The target was the bacterial protein known as Plasmid stabilization system.

Target sequence: MLEIGFKPSFIKQFKQLEKDLRQEVEEKIELLKDKRNHATLKVHKLHGPLPGYWSFSVNYKTKIVFEQSGNEIVLLAIGNHDVYKN

Starting nanobody, numbered sequentially along its chain: EVQLLESGGGLVQPGGSLRLSCAASGFTFDVFHMSWVRQAPGKGPEWVSGISFDGGSTYYADSVKGRFTISRDNSKNTLYLQMNSLRAEDTAVYYCARIRTIFVTEGAEIGYRGQGTLVTVSS

Structure prediction before any mutation:
């Protein structure tokens, strides 16, 4: 099982979510702790100038950006990605 | 390598005080919620206290509330537990641990933990 840490930006964004979305985020973080769920969560590396960043999907609209190293994941940010509105 | 090294345990009379320390190394301490957990002889583990990654929120089991104080110094990568008004039922091995859930209250999932330090409260 992976260990999960938190940046201040993630906690701030998490506290601003409505109740149902907070519960969904908590559930998906539990799944993330087991690498066997990473395909279902659509875990993938982000392309950009800062290597080491990854993303997983909470739902169709909401993704979480994280770092990982060894057995540790650090959650950085929650983004809204409105795929159906594009 | 992740390490959590507890210290400060020992033998103390009822009503006495002890201060536990936990030195952390091998990981980024200030992004993890932390906890103290204890295990009395012949019993299962018991959550004692939790503290948020930044020290901004602290929580205690009812059995220790008002007597114990959790704190952290992120510049020194150290977690503390100040234990006052100790009772015989506080006798246990005390473990410093990382919390694996977003909340730090009772019911939080414990991840990596240290080897522990023994506290004995006896006349």
């Amino acid at each position: 099982m992976l260990e999960i840490g938190f940046k201040p930006s993630f906690i701030k964004q998490f506290k601003q979510l409505e109740k149902d979305l907070r519960q969904e985020v908590e559930e998906k973080i539990e799944l993330l702790k087991d690498k066997r769920n990473h395909a279902t969560l659509k875990v993938h590396k982000l392309h950009g100038p800062l290597p080491g960043y990854w993303s997983f999907s909470v739902n169709y609209k909401t993704k979480i950006v994280f770092e990982q190293s060894g057995n540790e994941i650090v959650l950085l940010a929650i983004g809204n990605h409105d795929v159906y509105k594009n | 390598e992740v390490q959590l090294l507890e210290s400060g345990g020992g033998l103390v009379q009822p009503g006495g005080s002890l201060r536990l320390s936990c030195a952390a190394s091998g990981f980024t301490f200030d992004v993890f919620h932390m906890s103290w957990v204890r295990q009395a002889p012949g019993k299962g583990p018991e959550w004692v206290s939790g503290i948020s990654f930044d020290g901004g929120s602290t929580y205690y089991a009812d059995s220790v509330k008002g007597r114990f104080t959790i704190s952290r110094d992120n510049s020194k990568n150290t977690l503390y537990l100040q234990m006052n008004s100790l009772r015989a039922e506080d006798t246990a091995v005390y473990y410093c641990a990382r919390i694996r859930t977003i909340f730090v209250t009772e019911g939080a999932e414990i991840g990596y933990r240290g080897q522990g330090t023994l506290v004995t409260v006896s006349s």

All structures and binding effects described here were inferred by computation, not measured.

The first trial applied p.Phe103Tyr/p.Tyr112Asn to the binder's CDR3. Phe103 had no consistent contact with the target, while Tyr112 made a backbone hydrogen bond with target Glu3. For this pair, the predicted binding verdict was favorable relative to the start, and the variant became the current lead. Asn112 rested against target Glu3, and Tyr103 found no regular partner. The smaller, polar asparagine may have fitted better beside the glutamate, but neither substitution was tested alone.

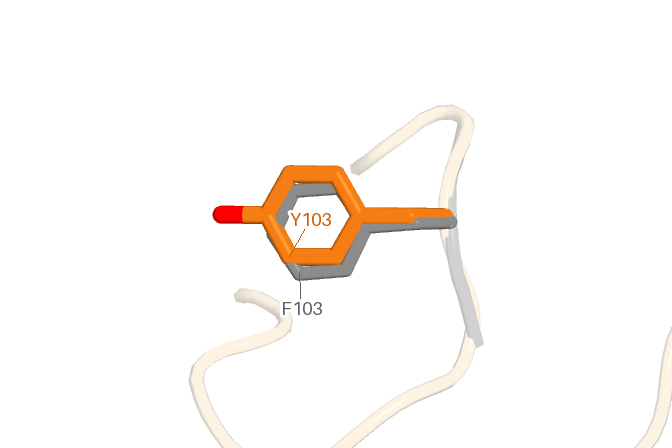
Close-up of p.Phe103Tyr, with the old side chain gray and the new one orange; target residues, blue in other close-ups, are too distant to be drawn. The close-ups each come from a single predicted structure, whose polar contacts are dashed; the description keeps to bonds found in a majority of the models.

Trial 2 combined p.His33Phe/p.Asn112Ile. His33, in CDR1, had leaned on target Phe6, and Asn112 on target Glu3. With both in place, the binder was predicted to underperform the current lead by a wide margin. No reliable bound arrangement emerged, so the new contacts were unknown. Both substitutions removed polar groups, and either could have been responsible.

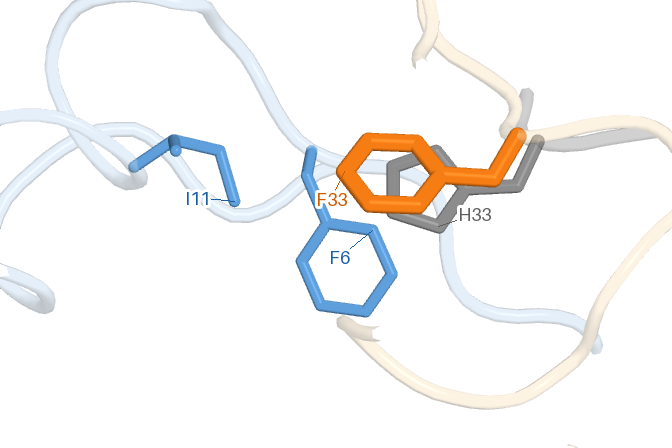
Close-up of p.His33Phe with target Phe6 and Ile11.

Trial 3 introduced p.Phe32Asn/p.Asn112Arg. In CDR1, Phe32 had covered the target's strand residues Glu3, Ile4, Gly5 and Glu72, while Asn112 touched target Glu3. The resulting complex was expected to be far looser than with the current lead. The binder could not be placed with confidence. A small amide plausibly made a poor replacement for a broad hydrophobic ring, although the arginine may also have contributed.

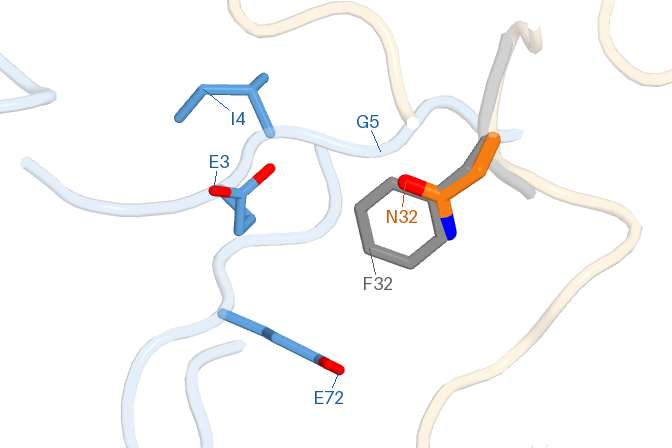
The p.Phe32Asn substitution, laid onto the earlier design's pose, with target Glu3, Ile4, Gly5 and Glu72.

Trial 4 changed neighboring residues with p.Val31Thr/p.Phe32Val. Val31 had formed a backbone-to-backbone hydrogen bond with target Phe6 and touched target Lys7 and Val74, while Phe32 lay over the strands. Here the computed binding verdict was strongly unfavorable, and the current lead stayed. There was no dependable pose to inspect. Threonine added polarity and valine offered less surface than phenylalanine, so either might have weakened the packing of CDR1.

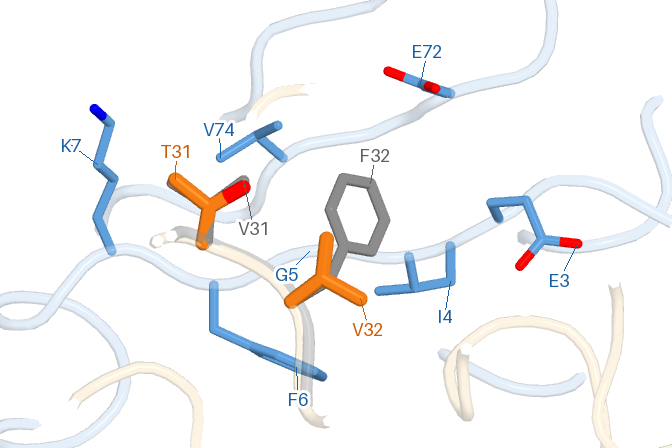
The p.Val31Thr/p.Phe32Val pair, laid onto the earlier design's pose, with target Glu3 through Lys7, Glu72 and Val74.

Trial 5 placed p.Arg100Ile/p.Thr101Met in CDR3. Arg100 had packed and formed a salt bridge with target Glu3, and made a backbone hydrogen bond with target Lys33. Thr101 only grazed target Phe6, Glu30 and Lys33. With these substitutions, the modelled binder fell far short of the current lead. Its position on the target was uncertain. Losing the charge pair was one possible cause, and crowding by the longer methionine another.

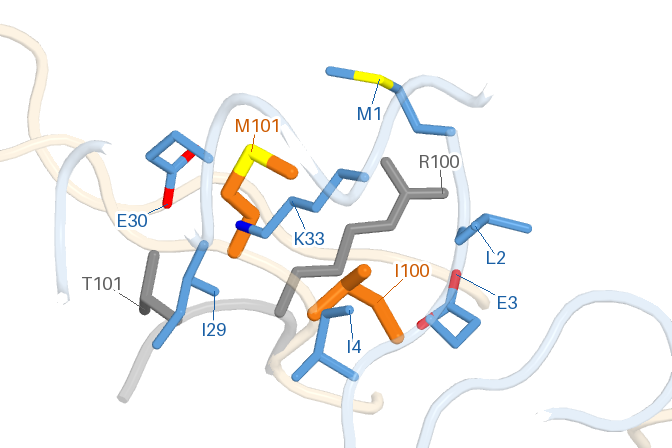
The p.Arg100Ile/p.Thr101Met pair, laid onto the earlier design's pose, with target residues including Glu3, Glu30 and Lys33.

Trial 6 tested p.Arg98Lys/p.Ile102Val, also in CDR3. Arg98 had formed salt bridges with target Glu3 and Glu72, and Ile102 nestled among target Phe6, Phe10, Ile11 and Phe14. The complex was predicted to be much looser than with the current lead, and no trustworthy pose was found. Both substitutions preserved chemical character while shortening the side chain, which suggested that reach mattered at one or both sites.

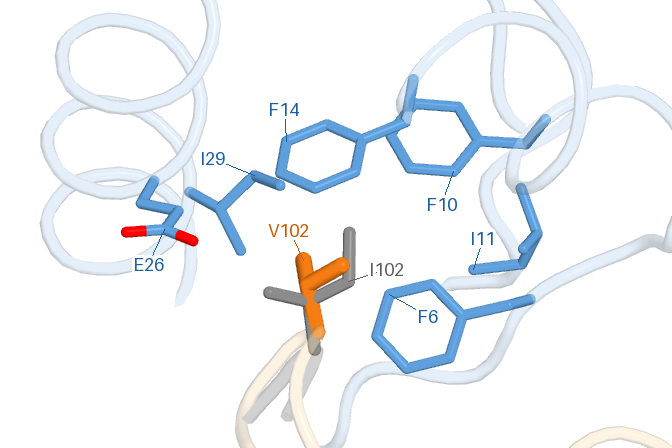
Close-up of p.Ile102Val with target residues including Phe6, Phe10, Ile11 and Phe14.

Trial 7 made the single substitution p.Phe32Pro, replacing the ring that lay on target Glu3, Ile4, Gly5 and Glu72. The predicted verdict on binding was heavily unfavorable against the current lead. The variant had no well-defined placement. Proline removed both the aromatic surface and the backbone amide hydrogen, and it may also have distorted CDR1.

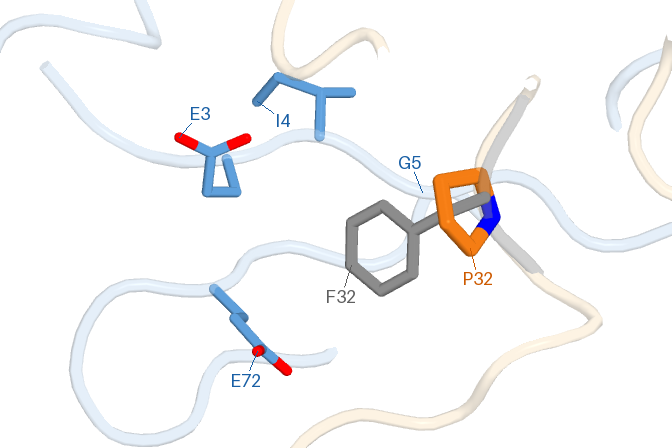
The p.Phe32Pro substitution, laid onto the earlier design's pose, with target Glu3, Ile4, Gly5 and Glu72.

Trial 8 applied p.Phe27Leu to a CDR1 residue that merely brushed target Glu72. With leucine in place, the binder was predicted to roughly match the current lead, which was retained. Leu27 made the same glancing contact. Elsewhere, binder Val31 gained contact with target Gly5, and binder Arg98 lost its salt bridge to target Glu3. Position 27 seemed peripheral enough to accept either hydrophobic residue.

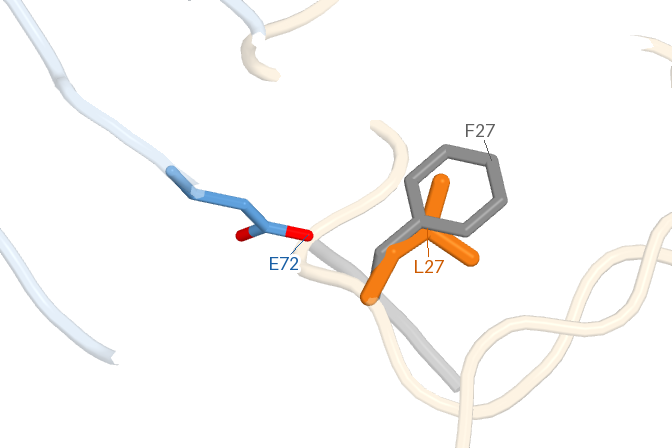
Close-up of p.Phe27Leu with target Glu72.

Trial 9 paired p.Phe32Lys/p.Ile99Tyr. Phe32 had covered the target's strands, whereas Ile99, in CDR3, scarcely reached target Ile4. The computed complex was far looser than with the current lead, and its geometry was unresolved. Nearby target glutamates might have seemed inviting for lysine, but a flexible charged chain could have packed poorly there. The bulky tyrosine was another possible cause.

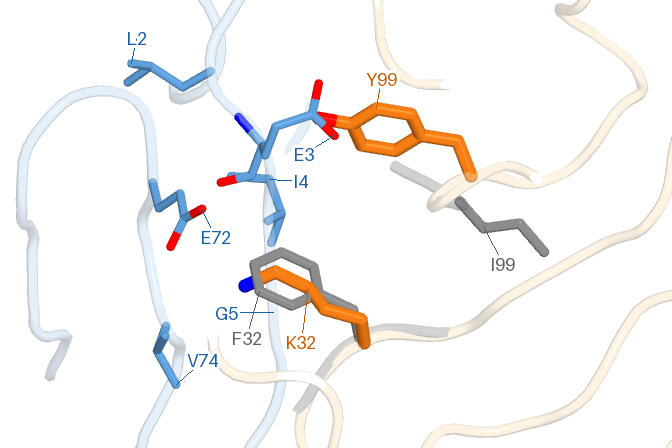
The p.Phe32Lys/p.Ile99Tyr pair, laid onto the earlier design's pose, with target Leu2 through Gly5, Glu72 and Val74.

Trial 10 introduced p.Phe32Tyr/p.Asn112Tyr, adding a hydroxyl to the ring over the target's strands and restoring the starting residue where Asn112 touched target Glu3. For this combination, the modelled binding verdict was sharply unfavorable, leaving the current lead unchanged. No credible pose was available to show whether the hydroxyl, the reversion or both were responsible.

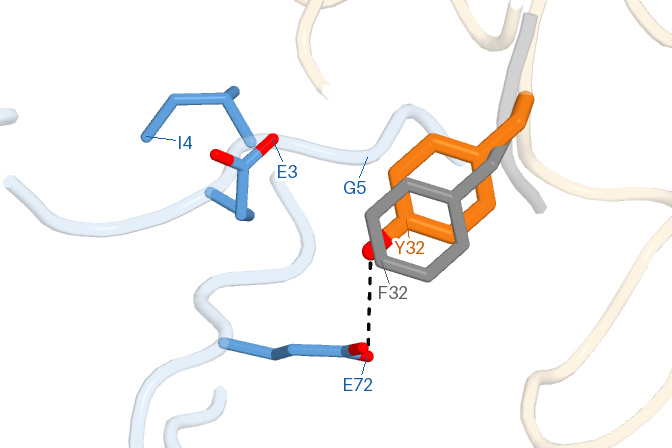
Close-up of p.Phe32Tyr with target Glu3, Ile4, Gly5 and Glu72.

Trial 11 removed charges from CDR3 with p.Arg100Leu/p.Glu109Ala. Arg100 had paired with target Glu3, while Glu109 formed a salt bridge with target Lys33 but sat near the like-charged target Glu30. With both replaced, the binder was expected to bind far more weakly than the current lead. Its contacts could not be assigned. Any relief from repulsion was presumably outweighed by the loss of one or both salt bridges.

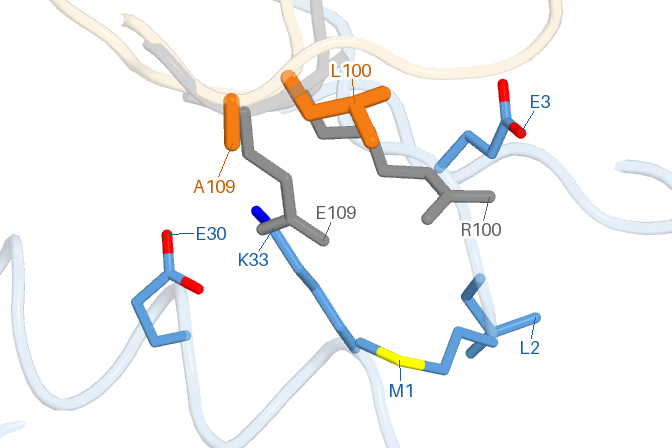
Close-up of p.Arg100Leu/p.Glu109Ala with target Met1, Leu2, Glu3, Glu30 and Lys33.

Trial 12 made p.Ser57Glu in CDR2, where serine had no lasting contact with the target. The complex was predicted to be tighter than with the current lead, so this variant took over. Glu57 formed a salt bridge with Lys15 on a target helix. The longer, negatively charged side chain probably helped by reaching a positive charge that serine had left unused.

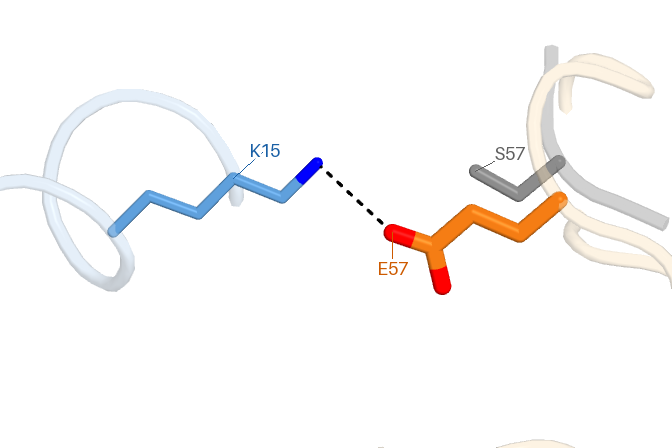
Close-up of p.Ser57Glu with target Lys15.

Trial 13 tested p.Arg98Lys alone. Arg98 had lain against target Glu3 and formed salt bridges with both it and target Glu72. The computed binding verdict was strongly unfavorable compared with the current lead. Lys98 still touched Glu3 but bridged only to Glu72. Binder Arg100 lost contact with target Met1, and binder Asn112 lost a backbone hydrogen bond with target Glu3, although binder Ile102 gained contact with target Phe10.

Arginine's broad guanidinium group may have organized this acidic region better than lysine's amine. The missing salt bridge alone was an incomplete explanation, because it had also disappeared in trial 8 without an evident penalty.

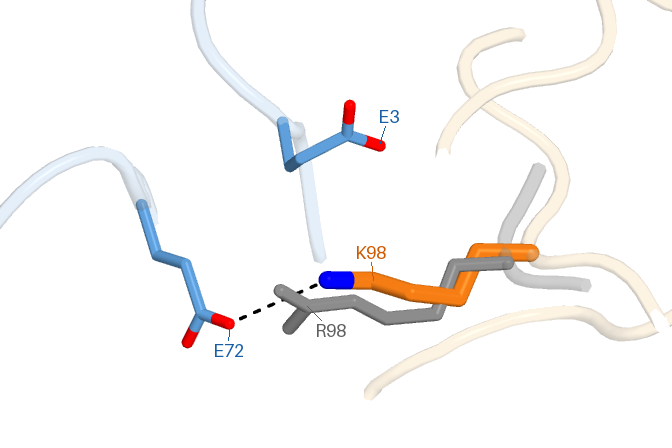
Close-up of p.Arg98Lys with target Glu3 and Glu72.

Trial 14 applied p.Phe32Leu, putting an aliphatic side chain where the ring had met target Glu3, Ile4, Gly5 and Glu72. With this substitution, the binder was predicted to trail the current lead by a large margin. No convincing bound structure resulted. Hydrophobicity alone seemed insufficient, perhaps because a flat ring fitted better over the backbone at target Gly5.

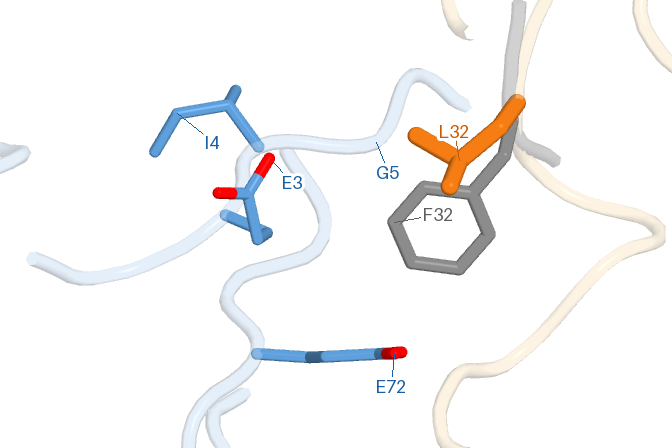
Close-up of p.Phe32Leu with target Glu3, Ile4, Gly5 and Glu72.

Trial 15 combined p.Phe53Leu/p.Tyr103Gly. Phe53, in CDR2, had touched target Pro8 and Ile11. In the current lead's model, Tyr103 by then lay against target Phe14 and Glu26 and hydrogen-bonded to the latter. The new complex was expected to be tighter, and the variant became the current lead.

Leu53 kept the Pro8 and Ile11 contacts and also reached target Phe6, while Gly103 had no stable partner. In CDR1, Thr28 gained hydrogen bonds with target Glu72, and Val31 exchanged target Lys7 for Gly5. Binder Phe32 lost contact with target Glu72, as did binder His33 with target Phe6. Leucine may have fitted the hydrophobic patch better, or glycine may have let the binder settle differently; their effects were not separated.

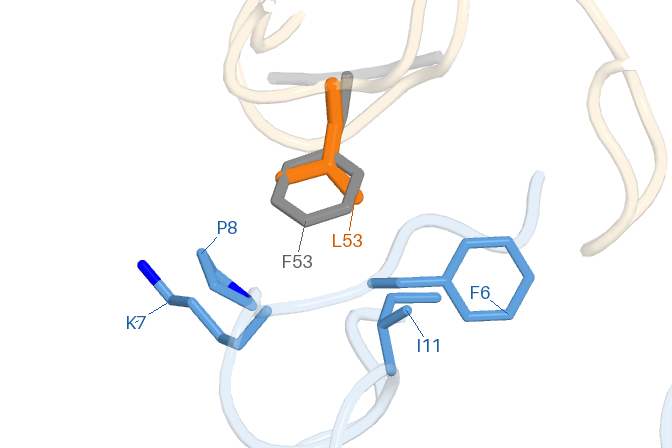
Close-up of p.Phe53Leu with target Phe6, Lys7, Pro8 and Ile11.

Trial 16 tested p.Phe32Tyr by itself, at a ring that had been resting on target Glu3, Ile4 and Gly5. The predicted binding verdict was decidedly unfavorable, far below the current lead. Tyr32 kept the Ile4 and Gly5 contacts and touched and hydrogen-bonded to target Glu72, but lost Glu3. The new bond apparently did not repay the cost of shifting the ring or partly burying its hydroxyl.

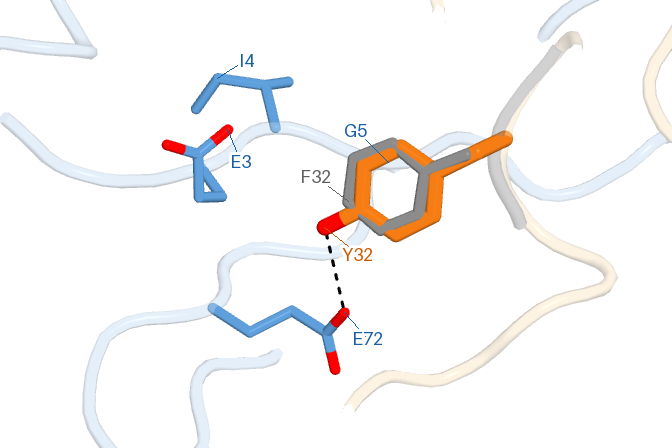
Close-up of p.Phe32Tyr beside target Glu3, Ile4, Gly5 and Glu72.

Trial 17 introduced p.Phe32His, again replacing the phenyl ring on target Glu3, Ile4 and Gly5. With histidine in place, the binder was computed to greatly underperform the current lead. It could not be positioned reliably. Although flat and aromatic, histidine was probably too small or too polar for this surface.

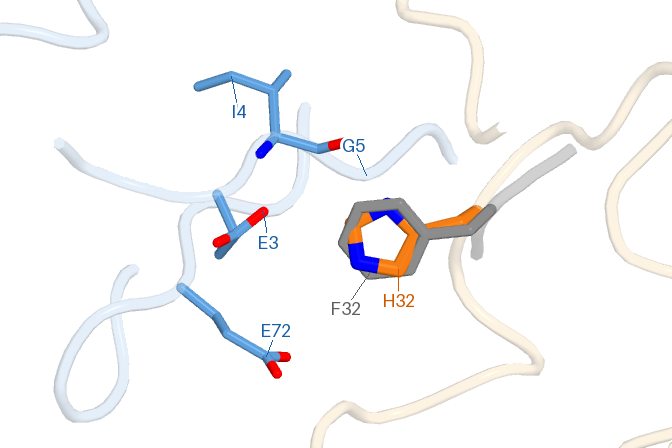
Close-up of p.Phe32His with target Glu3, Ile4, Gly5 and Glu72.

The highest-ranked variant was that of trial 15, which carried p.Phe53Leu/p.Ser57Glu/p.Phe103Gly/p.Tyr112Asn relative to the start. It was predicted to bind far better than the starting nanobody, with moderate confidence in the modelled interface.

Its sequence: EVQLLESGGGLVQPGGSLRLSCAASGFTFDVFHMSWVRQAPGKGPEWVSGISLDGGETYYADSVKGRFTISRDNSKNTLYLQMNSLRAEDTAVYYCARIRTIGVTEGAEIGNRGQGTLVTVSS

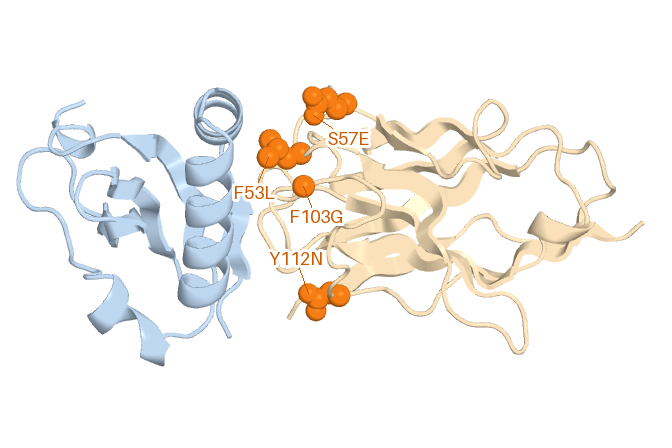
The whole final complex, with the target pale blue, the binder pale orange and the side chains that differ from the start as orange spheres.

Overall, the predictions favored a binder that covered the target's strands, filled the neighboring hydrophobic patch and paired with the surrounding charges. On the strands, binder Val31 hydrogen-bonded to the backbone of target Phe6, binder Thr28 to target Glu72, and position 32 called for phenylalanine. The patch around target Phe6, Pro8, Phe10, Ile11 and Phe14 accommodated aliphatic side chains, binder Leu53 and Ile102. Among the charges, the predictions favored binder Arg98 near target Glu3 and Glu72, and binder Glu57 opposite target Lys15, each supported by a single substitution. They also favored keeping binder Arg100 and Glu109 paired with target Glu3 and Lys33, respectively. That evidence came only from combined substitutions, as did the support for binder Val31, His33, Leu53, Ile102, Gly103 and Asn112.

The predictions argued against stripping the CDR3 charges, exchanging binder Arg98 for lysine, or replacing binder Phe32, even with residues as similar as leucine, histidine or tyrosine.